# Mutations in a nanobody designed against a Halobacterial output domain-containing protein from Marivita

Target sequence: MSECARTPVETSRCVIEAILRDLSDTYTGLDGGGIASITQDATWKYTVAIAREERLDLITYTVVLHDDGMVEITDRAKSTKSY

Starting nanobody, the binder (numbered sequentially, as is the target): QVQLQESGGGLVQAGGSLRLSCAASGSIVSLYSVTWYRQAPGKQREWVATMLSNGDTVYASSVEGRFTLSRDNAKNTVYLQMNSLKPEDTAVYYCNLYRSGVRYWGQGTQVTVSS

Structure prediction before any mutation:
Amino acid sequence: MSECARTPVETSRCVIEAILRDLSDTYTGLDGGGIASITQDATWKYTVAIAREERLDLITYTVVLHDDGMVEITDRAKSTKSY
Amino acid sequence: QVQLQESGGGLVQAGGSLRLSCAASGSIVSLYSVTWYRQAPGKQREWVATMLSNGDTVYASSVEGRFTLSRDNAKNTVYLQMNSLKPEDTAVYYCNLYRSGVRYWGQGTQVTVSS
Repeated sequence: MSECARTPVETSRCVIEAILRDLSDTYTGLDGGGIASITQDATWKYTVAIAREERLDLITYTVVLHDDGMVEITDRAKSTKSY
Repeated sequence: QVQLQESGGGLVQAGGSLRLSCAASGSIVSLYSVTWYRQAPGKQREWVATMLSNGDTVYASSVEGRFTLSRDNAKNTVYLQMNSLKPEDTAVYYCNLYRSGVRYWGQGTQVTVSS
């Protein structure tokens, strides 16, 4: 059994690691700011808020954890929110 | 060697229903994560829904409440029941089986929803 499926915390760790890897591939610039929050909106949905000078960039990930422990990102929805 | 045959596509008026089938041969479909994707002309392929091997299902927000996955193990087939169809559901629908780093794809079935 995959470590990712052992406990809810381990599942969250694996999902968050996959999301962080995806963000590193997408957010390569030097425009500052970091992750302000990661929120689990539902079993398969996570929203990452990235702090910018005068806005939050919001990325909602839909993820599937396969029984072999592979985390698949099946959708990304980007939006912004002003302070 | 796993082979997939999608079927059940066609032309339907908005508000109508279709049931797509993904029949597998060469392996047992319940061993796989089974995913439907769709692709409209000029657009990127879009994830629609996944059934995990344990039977759990997850749906894209755009189809949740209207589309339902089911599985008939005796026929080695996964179904996508599509209700309350809209013109924006028009696409070629592809079935995909995933297990242990290996994916199998069908050839796709056309769904056209007229207004």

All structures and effects on binding described here are computed predictions, not measurements.

## Round 1: Tyr98Ser and Arg103Met

In the binder's CDR3, Tyr98 lies against target His66, Asp68 and Met70 and hydrogen-bonds to Asp68, while Arg103 forms a salt bridge with target Glu72. Introduced into the starting design, Tyr98Ser and Arg103Met produce a large loss in predicted binding. No reliable complex is obtained. Losing the ring, the charge or both could be responsible, and the starting sequence remains the working design.

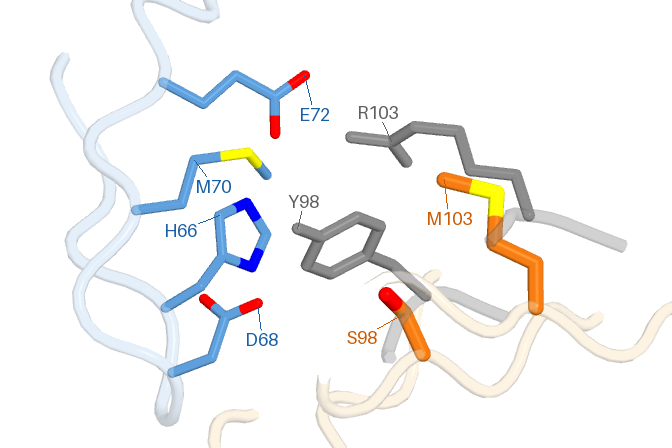
Tyr98Ser and Arg103Met beside target His66, Asp68, Met70 and Glu72, with old side chains in gray, new ones in orange and target residues in blue. Each close-up shows one of several predicted models, with close polar atoms joined by dashes; the description keeps to bonds found in a majority of the models.

## Round 2: Arg99His

Binder Arg99, in CDR3, only grazes target Asp67. The Arg99His mutant looks equivalent in predicted binding and is not kept. His99 makes no persistent contact, suggesting that the arginine's charge contributes little in this design.

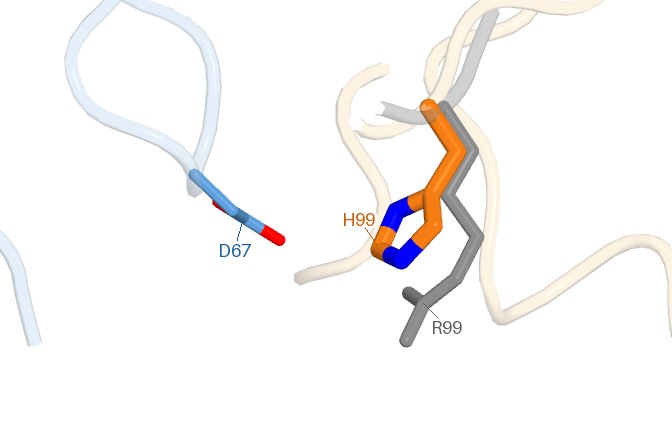
Arg99His near target Asp67.

## Round 3: Tyr32His and Tyr98Pro

Binder Tyr32, in CDR1, has no stable contact, whereas Tyr98 rests on target His66, Asp68 and Met70. The variant carrying Tyr32His and Tyr98Pro shows a steep loss of predicted affinity and is discarded. Its placement on the target is uncertain. Proline removes the aromatic ring and constrains the backbone, but its effect cannot be separated from that of His32.

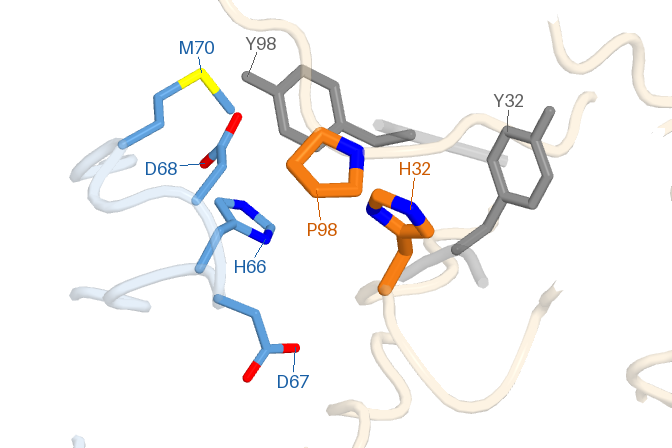
Tyr98Pro and Tyr32His with target His66, Asp67, Asp68 and Met70.

## Round 4: Tyr98Gln

This mutation changes only binder Tyr98, which supplies both packing and a hydrogen bond to target Asp68. Incorporating Tyr98Gln is predicted to reduce affinity sharply, so tyrosine stays. The variant has no well-defined binding mode. Glutamine can still donate hydrogen bonds, which suggests that the broad ring against target His66 and Met70 is hard to replace.

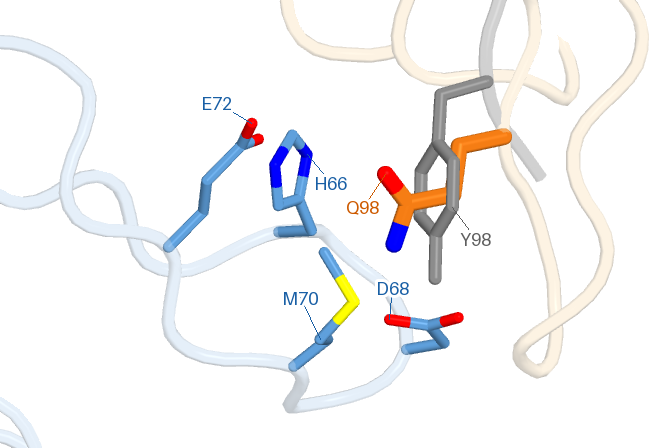
Tyr98Gln with target His66, Asp68, Met70 and Glu72.

## Round 5: Leu52Phe

Binder Leu52, in CDR2, lightly brushes target Trp44, Val64, Leu65 and His66. For Leu52Phe, the model expects binding to fall steeply, and leucine is retained. The mutant cannot be placed with confidence. Although the surroundings are largely hydrophobic, a rigid ring may not fit against this part of the target strand.

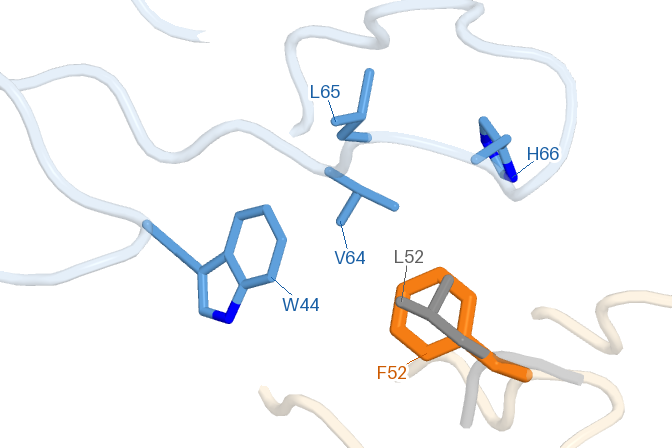
Leu52Phe among target Trp44, Val64, Leu65 and His66.

## Round 6: Val58Thr

Binder Val58, in CDR2, sits against target Trp44 and Val64. With Val58Thr, binding holds steady according to the model, and the mutation is not adopted. The similarly shaped but more polar threonine touches both residues only lightly. Binder Ser33 gains packing against target His66, and binder Trp47 against target Val64, which may compensate.

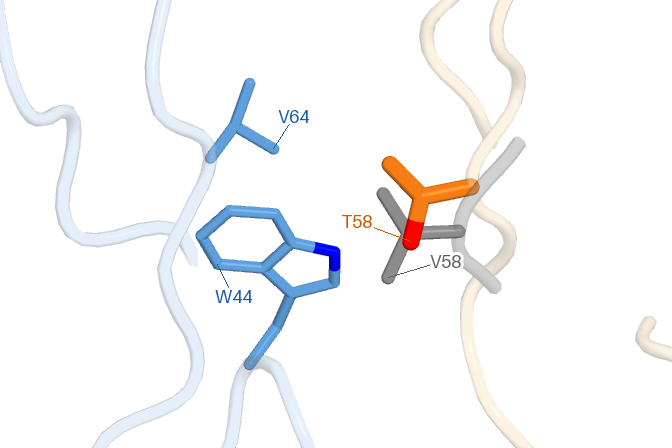
Val58Thr beside target Trp44 and Val64.

## Round 7: Tyr98Asp and Gly101Phe

Binder Tyr98 hydrogen-bonds to target Asp68, which Gly101, also in CDR3, only skims. Introduced into the working design, Tyr98Asp and Gly101Phe produce a large drop in computed binding and are rejected. No dependable binding geometry emerges. Asp98 would trade the ring for a negative charge near Asp68, though the share due to Phe101 is unknown.

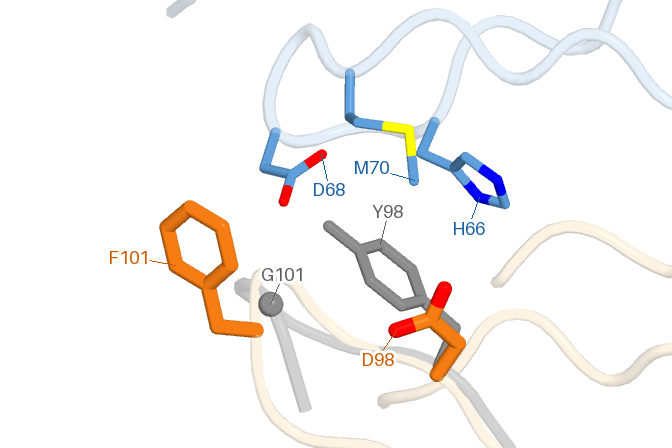
Tyr98Asp and Gly101Phe laid onto the earlier design's pose, with target His66, Asp68 and Met70.

## Round 8: Tyr98Ala and Ser100Ile

Both CDR3 residues hydrogen-bond to target Asp68, binder Tyr98 alongside its packing and Ser100 through a backbone bond. The Tyr98Ala and Ser100Ile double mutant looks like a major step backward in the prediction and is set aside. The arrangement of the complex is unresolved. Alanine cannot cover the surface that tyrosine does, which could suffice as an explanation, and Ile100 cannot be judged separately.

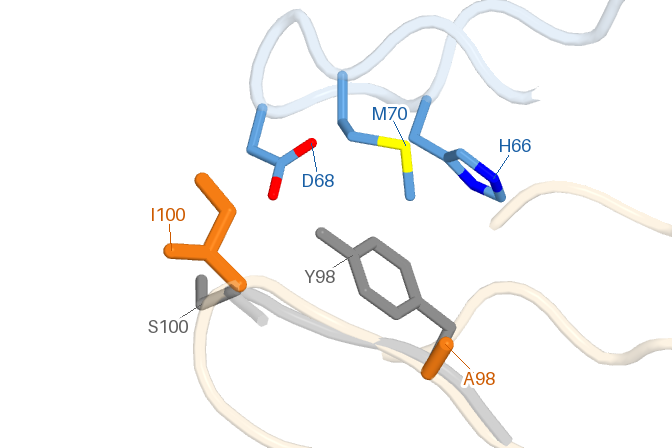
Tyr98Ala and Ser100Ile laid onto the earlier design's pose, with target His66, Asp68 and Met70.

## Round 9: Ser53Phe

Binder Ser53, in CDR2, hydrogen-bonds to Asp67 in a target loop. The Ser53Phe variant shows a gain in predicted affinity and becomes the working design. Phe53 gives up the hydrogen bond but lies across target Leu65, His66 and Asp67 and reaches the helical Ala5. Burying this wider surface probably outweighs the lost polar contact.

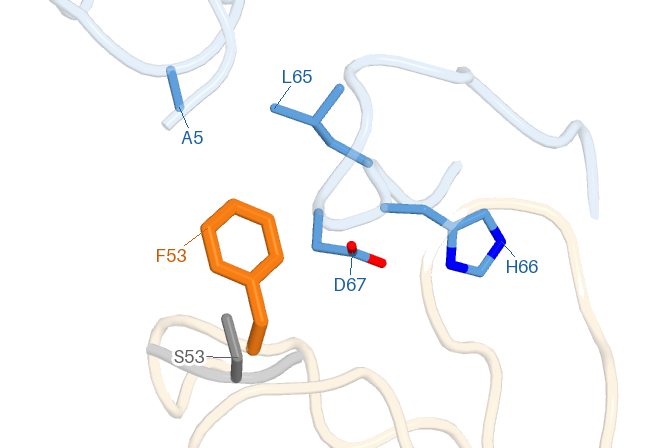
Ser53Phe with target Ala5, Leu65, His66 and Asp67, the old binder laid onto the new pose.

## Round 10: Phe53His

Binder Phe53 now spans target Ala5, Leu65, His66 and Asp67. Incorporating Phe53His is expected to reduce affinity, so phenylalanine stays. His53 retains contact only with Asp67. A smaller, more polar ring apparently covers the nonpolar part of this patch less well.

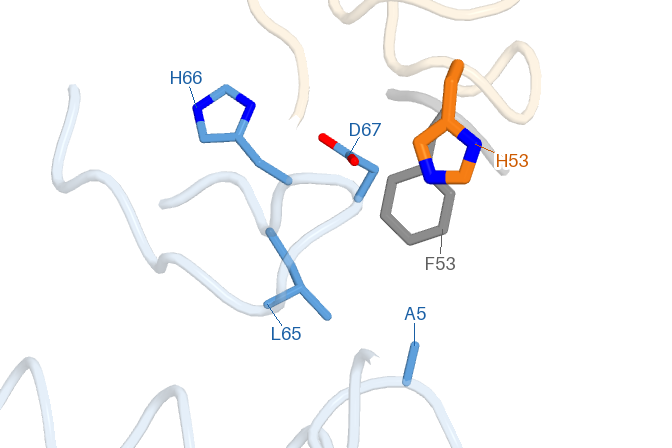
Phe53His with target Ala5, Leu65, His66 and Asp67.

## Round 11: Leu52Tyr

In the working design, binder Leu52 nestles against target Trp44, Val64 and Leu65. For Leu52Tyr, the model expects binding to fall sharply, and the mutation is dropped. No trustworthy complex forms. Together with Leu52Phe, this points to a site too confined for an aromatic ring, with or without a hydroxyl.

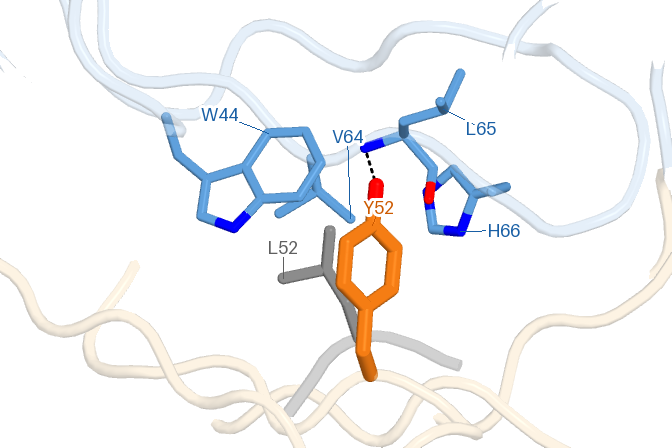
Leu52Tyr among target Trp44, Val64, Leu65 and His66.

## Round 12: Ser33Arg

Binder Ser33, in CDR1, hydrogen-bonds to target His66. With Ser33Arg, binding drops greatly according to the model, so serine is kept. The binder's position becomes uncertain. Arginine is probably too long for a spot where a short hydroxyl side chain already reaches the target.

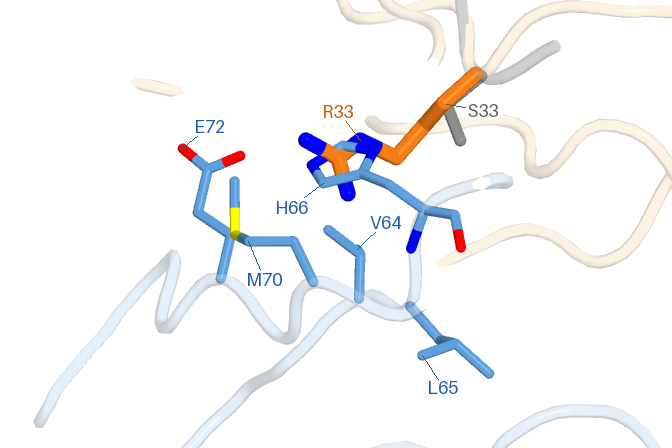
Ser33Arg laid onto the earlier design's pose, with target Val64, Leu65, His66, Met70 and Glu72.

## Round 13: Ile28Thr

Binder Ile28, in CDR1, makes no lasting contact with the target. Introduced into the working design, Ile28Thr produces no net change in predicted binding and is not taken up in this round. Thr28 also stays clear of the target, consistent with a position outside the interface.

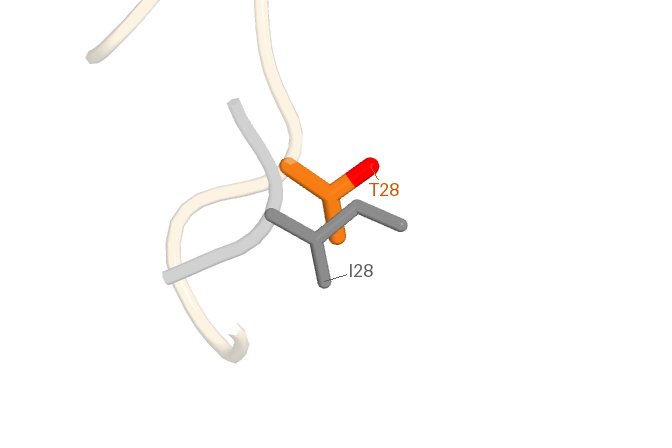
Ile28Thr, with no target residue close enough to be drawn.

## Round 14: Leu52Met

Binder Leu52 is in contact with target Trp44, Val64 and Leu65. The Leu52Met mutant looks like an improvement in the prediction and joins Ser53Phe in the working design. Met52 rests on Trp44 and Val64 but no longer on Leu65, so the contacts alone do not explain the gain. Its flexible, unbranched chain may fit a space that the rings could not.

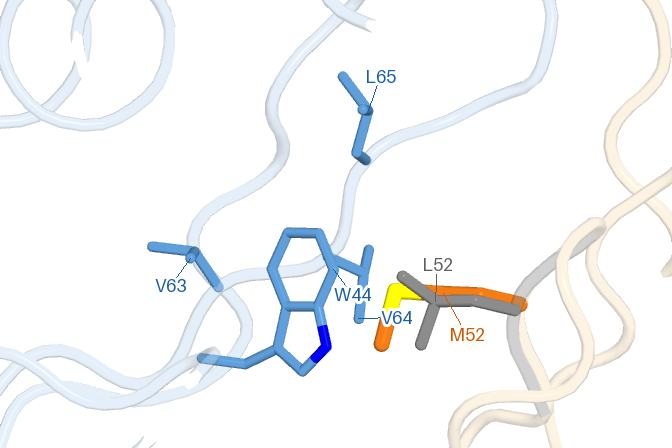
Leu52Met with target Trp44, Val63, Val64 and Leu65.

## Round 15: Tyr98Glu

Binder Tyr98 still covers target His66, Asp68 and Met70 and hydrogen-bonds to Asp68. The Tyr98Glu variant shows a large loss of predicted affinity and is not retained. It yields no reliable complex. Repulsion from target Asp68 may contribute, but neutral glutamine also fares badly, making loss of the tyrosine the likelier common cause.

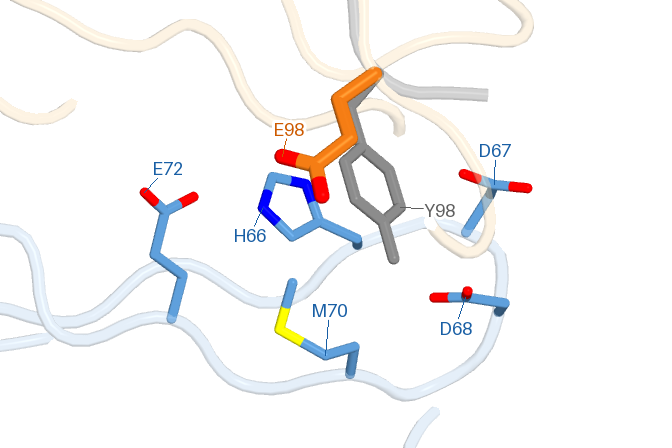
Tyr98Glu laid onto the earlier design's pose, with target His66, Asp67, Asp68, Met70 and Glu72.

## Round 16: Tyr32Leu and Thr50Glu

Binder Tyr32 now leans on target Asp67, and Thr50, in CDR2, on target Val64. Incorporating Tyr32Leu and Thr50Glu is predicted to reduce affinity greatly, and neither is kept. The binding mode is undetermined. Burying a carboxylate against valine would be costly, although Leu32 may also play a part.

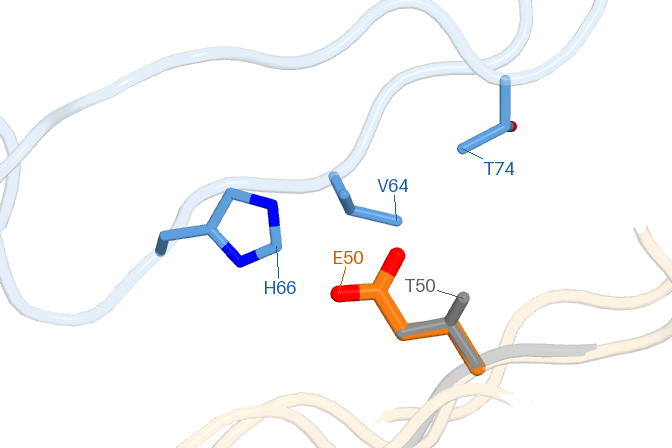
Thr50Glu laid onto the earlier design's pose, with target Val64, His66 and Thr74.

## Round 17: Gly101Tyr

Binder Gly101 now makes a backbone hydrogen bond to target Asp68. For Gly101Tyr, the model expects binding to hold, and the working design is unchanged. Tyr101 preserves that bond and adds packing against Asp68, while binder Tyr32 loses contact with target Asp67. The position evidently has room for a ring, but these changes may cancel.

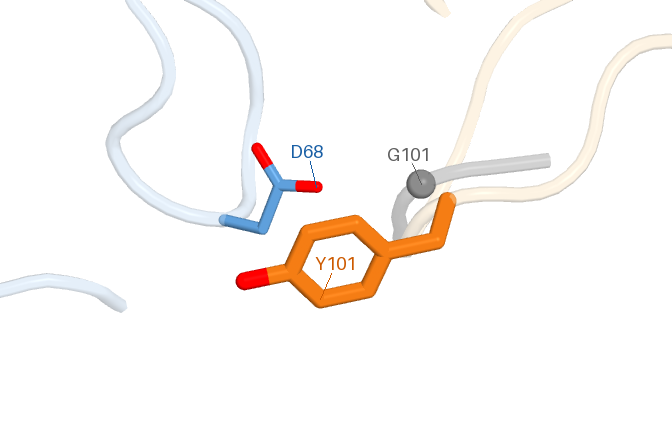
Gly101Tyr beside target Asp68.

## Round 18: Ile28Thr and Asp56Asn

Binder Ile28 lies off the interface, while Asp56, in CDR2, rests against target Trp44 and hydrogen-bonds to it. With Ile28Thr and Asp56Asn, binding rises according to the model, and both enter the working design. Thr28 makes no steady contact, Asn56 keeps the packing without the hydrogen bond, and binder Tyr32 parts from target Asp67.

These contacts do not account for the gain. Removing a negative charge may help against an acidic target, and Ile28Thr alone was neutral in an earlier design. However, Asp56Asn is not tested alone, so the result belongs to the pair.

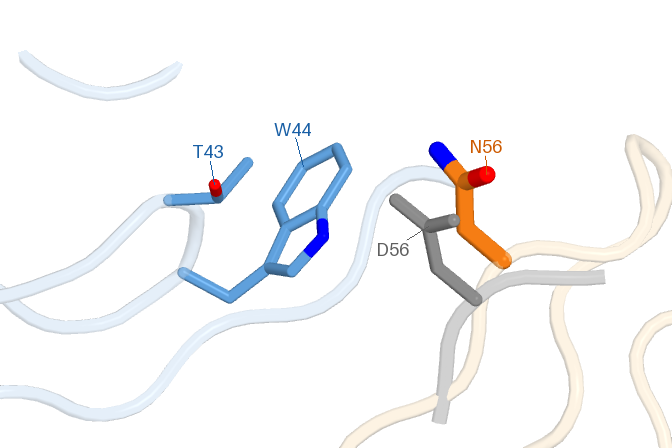
Asp56Asn beside target Thr43 and Trp44.

## Round 19: Thr50Met and Met52Trp

Binder Thr50 and Met52 both touch target Val64, and Met52 also meets Trp44. Introduced into the working design, Thr50Met and Met52Trp produce a large loss in predicted binding and are rejected. The mutant finds no convincing placement. Enlarging both residues probably crowds Val64, in line with the other aromatics at position 52, though the two effects are not separated.

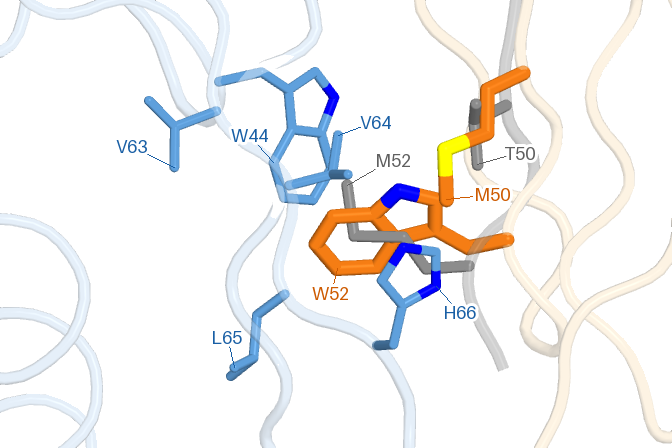
Met52Trp and Thr50Met with target Trp44, Val63, Val64, Leu65 and His66.

## Final design and target preferences

The best design carries Ile28Thr, Leu52Met, Ser53Phe and Asp56Asn. It has a confidently modelled interface and is predicted to bind far better than the starting nanobody.

Final sequence: QVQLQESGGGLVQAGGSLRLSCAASGSTVSLYSVTWYRQAPGKQREWVATMMFNGNTVYASSVEGRFTLSRDNAKNTVYLQMNSLKPEDTAVYYCNLYRSGVRYWGQGTQVTVSS

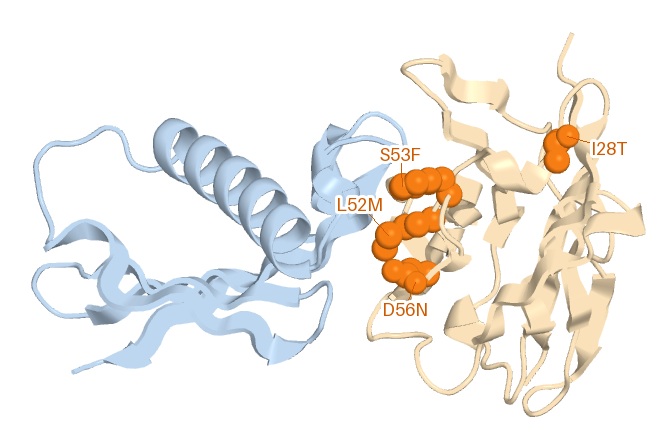
The final complex, with the target in pale blue, the binder in pale orange and side chains that differ from the start as orange spheres.

The predictions favor nonpolar packing along the target strand from Thr62 to His66 and against nearby Trp44. Binder Trp47, in the framework, covers target Thr62 and Thr74, Thr50 meets Val64, and Met52, Asn56 and Val58 gather around Trp44. Position 52 does best with flexible methionine, whereas position 53 prefers phenylalanine to serine or histidine for covering target Leu65, His66 and Asp67.

Around the target's acidic loop, the predictions favor keeping binder Tyr98, with its ring on His66 and Met70 and its hydrogen bond to Asp68, and a small Ser33 bonded to His66. In the final model, binder Arg99 rests against target Asp67, Ser100 hydrogen-bonds to it, and Arg103 pairs with target Glu72, although Ser100 and Arg103 are never varied alone. Binder positions 28, 58, 99 and 101 each tolerate the single substitution tried.

The predictions disfavor every tested replacement of Tyr98, aromatic rings at position 52 and arginine at position 33. Longer or charged side chains at position 50 also look risky, though that evidence comes only from double mutants.